Mutating a nanobody against the RecR Toprim domain

The target is the Toprim domain of recombination protein RecR from Flavobacterium johnsoniae.

Target sequence: QTICVVEDIRDVMAIENTGQYKGIYHVLGGKISPIEGVGPSQLNISSLVEKVKSGKVVEIIFALSSTMEGDTTNFYIYKQIAESEIIISTIARGIS

Starting nanobody, numbered sequentially along the chain: EVQLVESGGGLVQPGGSLTLSCAASGFTSDPDIYAWYRQAPGKKRELVAGIITDVTKRYADSVKGRFTISRDNAKNSVYLQMNSLRAEDTAVYYCAARVFDFERGELYVYWGQGTLVTVSS

The predicted pose of the binder on its target:
Amino acid sequence: QTICVVEDIRDVMAIENTGQYKGIYHVLGGKISPIEGVGPSQLNISSLVEKVKSGKVVEIIFALSSTMEGDTTNFYIYKQIAESEIIISTIARGIS
Amino acid sequence: EVQLVESGGGLVQPGGSLTLSCAASGFTSDPDIYAWYRQAPGKKRELVAGIITDVTKRYADSVKGRFTISRDNAKNSVYLQMNSLRAEDTAVYYCAARVFDFERGELYVYWGQGTLVTVSS
């Protein structure tokens, strides 16, 4: 099972419009932003980590913003799933 | 006590260079994420550069190609090399470190006191 991780529903629509991805999505509901007061607990991160640890996921594709906030979010999730036996890849998103 | 201490600020002419340093101490585990921010009078604090571990680096568009962030883990220090400085780079520059609490799902940010950079002839 492959999961594409995105920040919000608009990212799902953008990726669907390419026609190149047929898997399922996990929508975080935002990005970690210390300046805006958004921490990891306010996002759908724990449920993603639980899905990965359940052993049903073979690949995670990160499709987060190419910004410091997107990189911070990516790193936070990565630290919790890196020891899982899954394929982790990243799609660069050029809009902040 | 966690401390971030910036140094290296000062007065420099346009086109000149400065290196800012940030010495980190008092962390129970080394932060994976550091960043430099700046704040000019009357403006919001903005990200200048960020570094995750010593691999992933990000820069504001206004400084790309002119500024370089780096870190020296042995010295617990983070640096900002600023080249080709412009009047618009005048600001107080702040070092920040980010520490995750994975159990609580929280992100803590620690700030330095700031160091002033003035670019003027």

All structures and binding effects described here are computed, not measured.

Step 1. Once L107W is introduced, the nanobody becomes a weaker binder in the prediction. In the starting design, L107 of the binder's CDR3 loop rests against target I32 and P34, a nonpolar patch that suits leucine. With tryptophan, the complex cannot be modelled reliably, possibly because the rigid double ring is too bulky for the site. The starting design remains the incumbent, the best design so far.

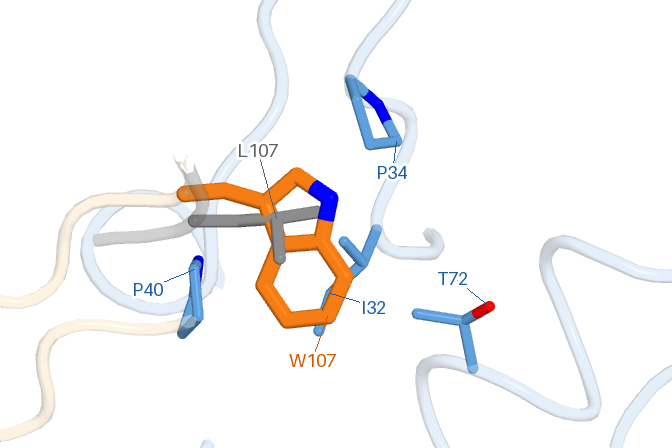
L107W near target I32, P34, P40 and T72, with the old side chain in gray, the new one in orange and target residues in blue. These views use one predicted model apiece and draw its polar contacts as dashes; the text follows the consensus of the predictions, so the two can differ.

Step 2. The binder is altered by F100Q/R104Q, and its predicted grip loosens sharply. In CDR3, F100 lies among target P40, T72, F75 and Y76, whereas R104 only grazes target S41. The variant has no dependable placement. Removing an aromatic ring from a largely nonpolar site is the likelier cause, although this step cannot separate the mutations. Neither is kept.

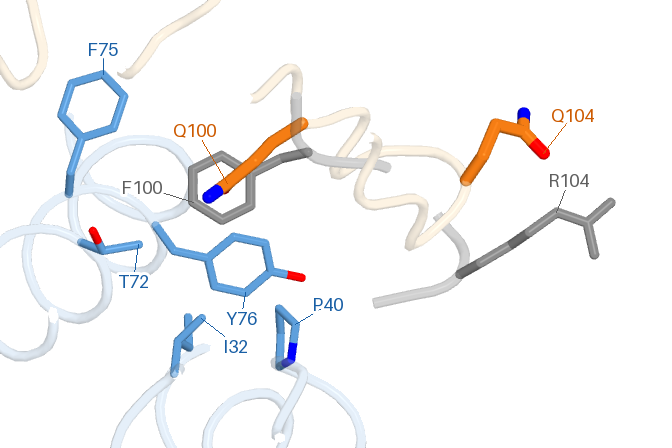
F100Q/R104Q laid onto the earlier design's pose, beside target I32, P40, T72, F75 and Y76.

Step 3. E106D makes essentially no difference to predicted complex formation. This CDR3 residue skims target P40 and S41 with either acidic side chain, so shortening it probably costs little. Elsewhere, binder T56 meets target D71 and binder F100 loses touch with target F75. The incumbent stays.

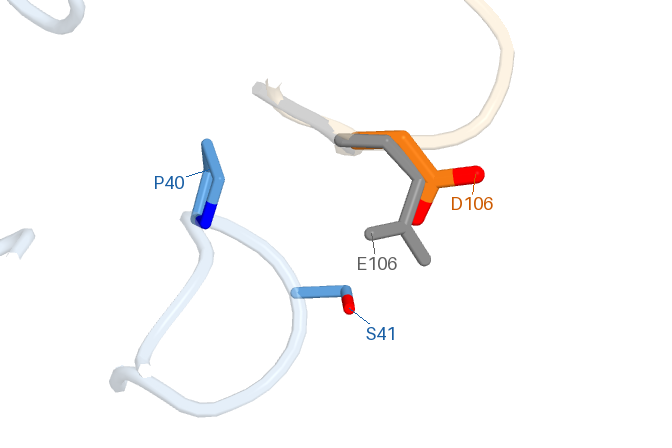
E106D beside target P40 and S41.

Step 4. For the I33E variant, predicted affinity declines steeply. I33, in CDR1, sits against T72 on a target helix, and the glutamate variant yields no trustworthy model of the complex. A plausible reason is that a carboxylate must shed water to occupy this spot, a penalty isoleucine does not pay. I33 is retained.

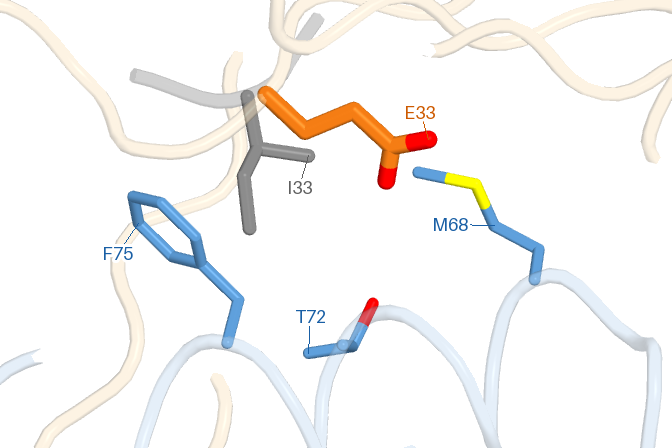
I33E laid onto the earlier design's pose, with target M68, T72 and F75.

Step 5. Once R98V is introduced, the nanobody is predicted to bind far more tightly. R98, in CDR3, contacts target P34 and M68 and hydrogen-bonds to T72; valine keeps only the P34 contact. However, binder R45 now meets target I35, binder T56 meets target D71, and binder L107 meets target G39. Replacing a long, charged side chain in nonpolar surroundings may let the surfaces settle together, outweighing the lost hydrogen bond. This variant becomes the incumbent.

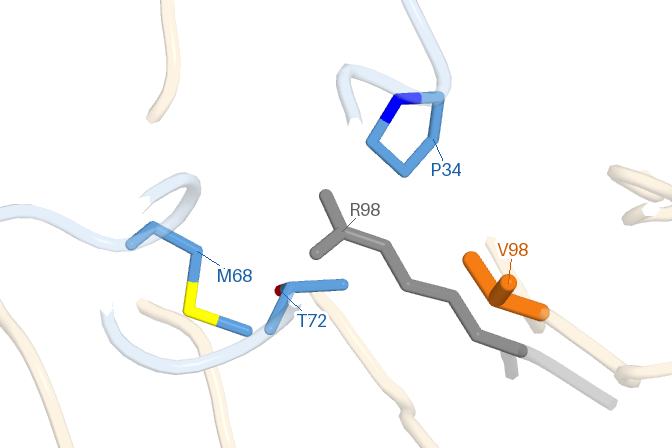
R98V with target P34, M68 and T72.

Step 6. The binder is altered by R104Q, and its modelled grip stays about as it was. Glutamine, like arginine, only brushes target S41 from this CDR3 position. That tolerance points to F100Q as the damaging mutation in step 2, although the background now includes V98. R104Q is not carried forward.

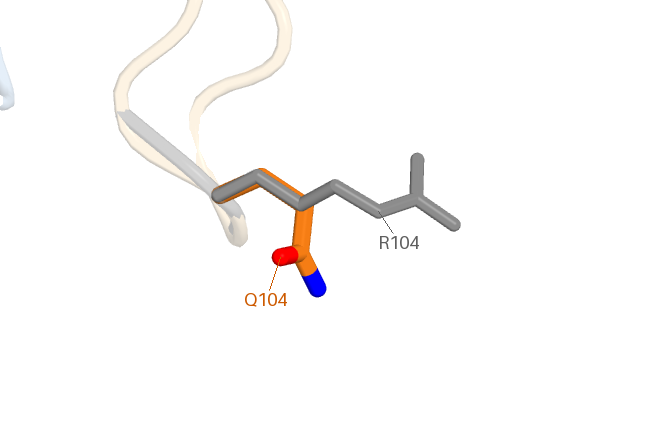
R104Q, with no target residue close enough to be drawn.

Step 7. R58Y/G105E brings a loss in predicted complex formation. In the incumbent, R58 of CDR2 lies along target S66, T67, M68 and D71, hydrogen-bonding to the S66 backbone and forming a salt bridge with D71. Tyrosine touches T67 and M68 but makes neither polar link. In CDR3, E105 keeps glycine's backbone hydrogen bond to target S41 and adds packing there, while binder L107 leaves target P34. The missing polar links are a reasonable suspect, but either mutation could contribute. Both are dropped.

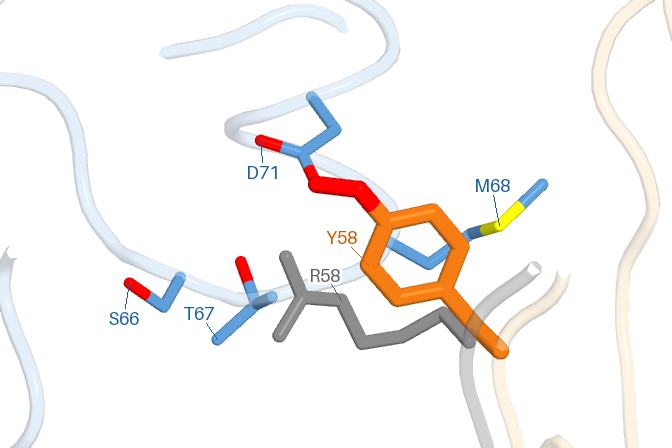
R58Y with target S66, T67, M68 and D71.

Step 8. For the D32M/G105S variant, computed affinity declines. Locally, little changes: M32 in CDR1 rests on target F75 as aspartate does, and S105 preserves the backbone bond to target S41 while leaning on that residue. Farther away, binder L107 gains target I32, but binder T56, V98 and F100 lose target D71, P34 and I32, respectively. This suggests a less favorable seating that cannot be assigned to either mutation alone. The incumbent stands.

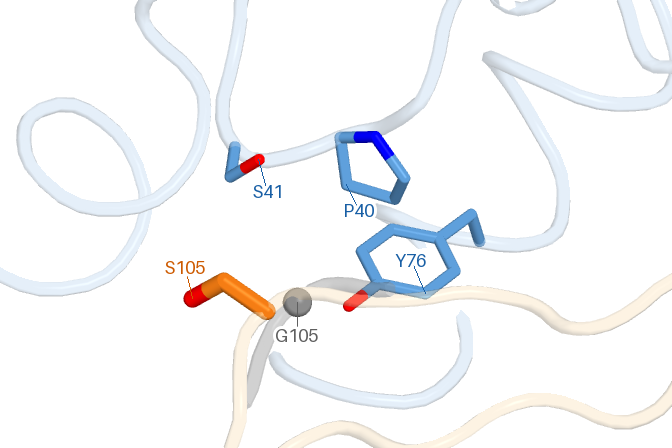
G105S with target P40, S41 and Y76.

Step 9. Once G50L is introduced, the nanobody is expected to be a far weaker binder. G50 of CDR2 lies just within reach of target M68, and no convincing complex emerges with leucine. Glycine probably leaves room for the target's methionine, so even a chemically compatible side chain can be an obstacle. G50 stays.

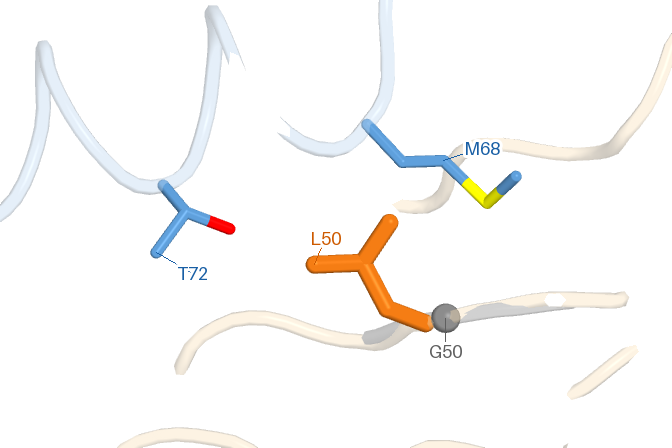
G50L with target M68 and T72.

Step 10. The binder is altered by D32L/R58Q, which greatly loosens its predicted grip. L32 maintains the contact with target F75. Q58 still touches target T67, M68 and D71, but trades the D71 salt bridge for a hydrogen bond and gives up the S66 backbone bond. Binder F100 also slips off target F75. As in step 7, losing the positive charge at 58 accompanies a decline; as in step 8, so does replacing D32. The causes remain entangled, and neither mutation is kept.

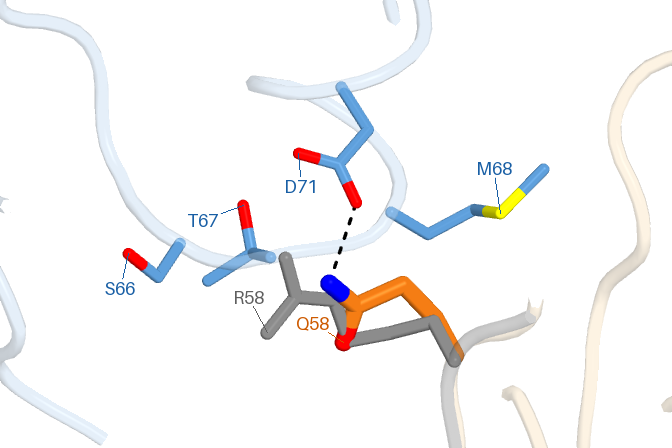
R58Q with target S66, T67, M68 and D71.

Step 11. R58K/G105Y produces a gain in predicted complex formation. Lysine preserves the salt bridge to target D71 and the hydrogen bond to the S66 backbone. Y105 keeps the backbone bond to target S41 and spreads its side chain across P40, S41, I45, S46, Y76 and Q80. Nearby, binder D101 and F102 gain backbone hydrogen bonds to target Y76 and Q80, respectively. The newly covered surface seems the likelier source of the gain, though this pair alone cannot establish that. Both mutations enter the incumbent.

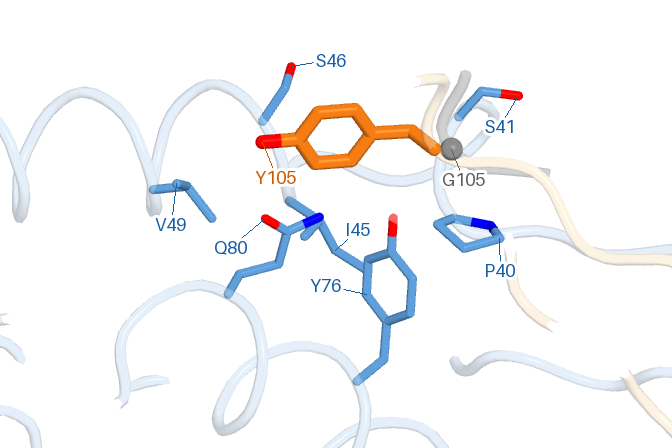
G105Y with target P40, S41, I45, S46, V49, Y76 and Q80.

Step 12. For the L107M variant, predicted affinity improves. Leucine at this stage contacts target P34, G39 and P40; methionine keeps P34 and G39 and exchanges P40 for G37. Binder F102 gains target F75, while binder D101 loses its bond to target Y76. A flexible, unbranched side chain may follow this glycine-rich target loop better than leucine or the tryptophan of step 1. M107 joins the incumbent.

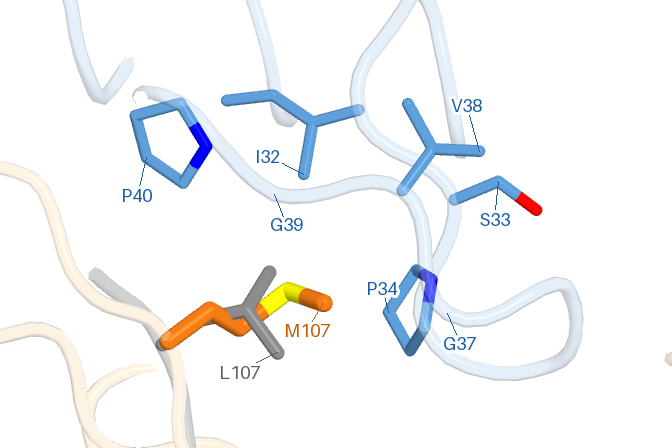
L107M beside target I32, S33, P34 and the stretch from G37 to P40.

Step 13. Once Y105L is introduced, the nanobody is modelled as a weaker binder. Leucine makes only glancing contact with target P40, S41, S46, Y76 and Q80, where tyrosine fits closely. The I45 contact and the backbone bond to S41 disappear. Hydrophobicity alone appears insufficient at this position, and the incumbent keeps Y105.

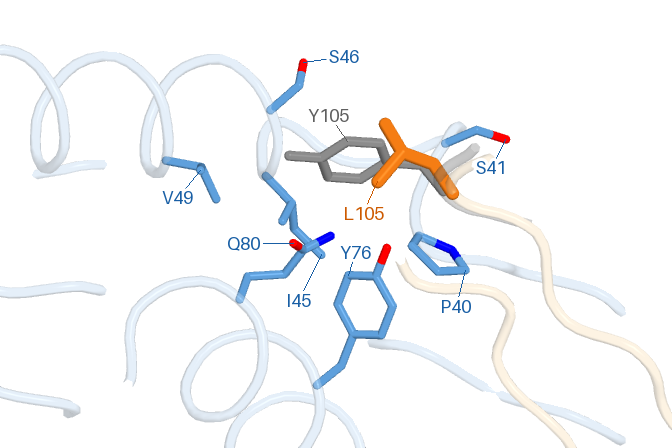
Y105L with target P40, S41, I45, S46, V49, Y76 and Q80.

Step 14. The binder is altered by Y105D, leaving its predicted grip about the same. Aspartate covers less surface, but stays against target P40 and S41, retains the S41 backbone bond and hydrogen-bonds to Y76 and Q80. These polar links may compensate for the lost ring. Unlike leucine, both tyrosine and aspartate engage S41, Y76 and Q80 together. The incumbent is unchanged.

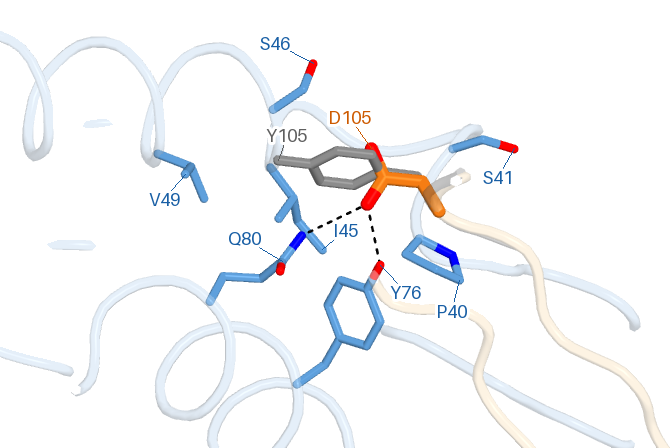
Y105D with target P40, S41, I45, S46, V49, Y76 and Q80.

Step 15. The reversion K58R has no appreciable consequence for predicted complex formation. Both side chains pair with target D71, hydrogen-bond to the S66 backbone and touch T67 and M68; arginine's extra packing on S66 and D71 brings no evident benefit. Their equivalence here suggests that G105Y supplies the gain in step 11. K58 remains.

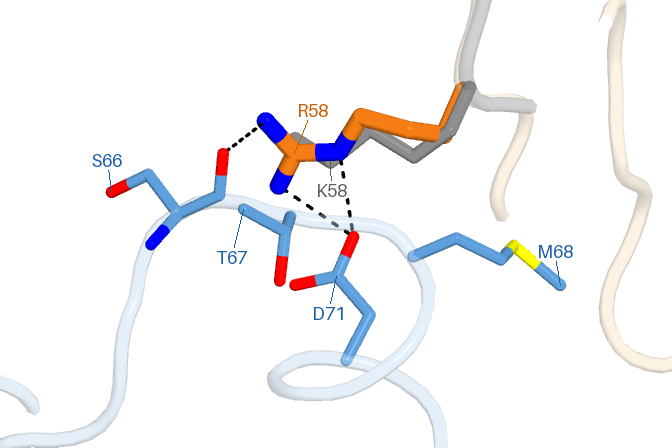
K58R with target S66, T67, M68 and D71.

Step 16. For the I52M variant, computed affinity declines. This CDR2 position touches target M68, D71 and F75 with either side chain, so its own contacts do not explain the result. Binder T53 and F102 both lose target F75, however, hinting that the stiffer, branched isoleucine supports the packing around that ring. The incumbent keeps I52.

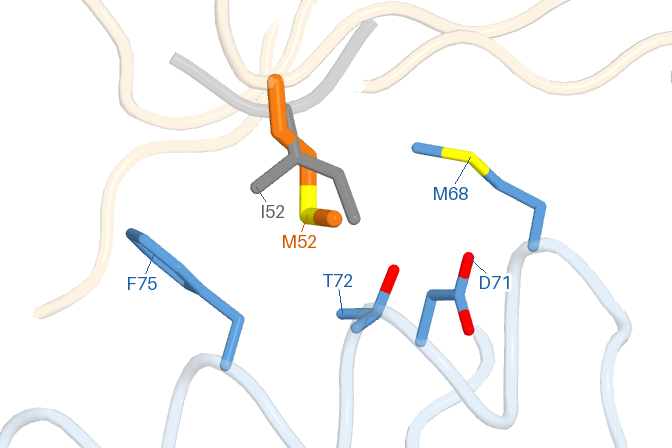
I52M with target M68, D71, T72 and F75.

The best design overall is the incumbent from step 12, carrying R58K/R98V/G105Y/L107M. It is predicted to bind far better than the start, and its interface is modelled with confidence.

Final sequence: EVQLVESGGGLVQPGGSLTLSCAASGFTSDPDIYAWYRQAPGKKRELVAGIITDVTKKYADSVKGRFTISRDNAKNSVYLQMNSLRAEDTAVYYCAAVVFDFERYEMYVYWGQGTLVTVSS

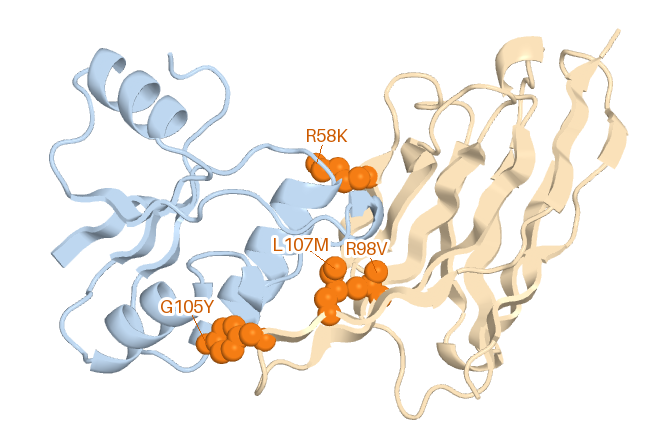
The whole final complex, with the target in pale blue, the binder in pale orange and side chains that differ from the start as orange spheres.

Against this target, the predictions favor nonpolar cover for the helical face bearing M68, T72, F75 and Y76. Binder I33, I52, F100 and F102 supply it, with G50 apparently leaving necessary room. Around target P34 and the adjoining loop, they favor a compact valine at binder position 98 and a flexible methionine at 107, while framework Y37, R45 and W111 rest against target I35.

They also favor specific polar links. At binder position 58, either lysine or arginine reaches target D71 and the S66 backbone. Position 105 does best with tyrosine or aspartate, which keep the backbone bond to target S41 while engaging Y76 and Q80. Binder positions 104 and 106 tolerate the substitutions tried.

The predictions argue against glutamate at binder position 33, bulk at 50, methionine at 52, arginine at 98, leucine at 105 and tryptophan at 107. With less certainty, because the evidence comes from paired mutations, they also discourage removing the ring at 100, the positive charge at 58 or the aspartate at 32.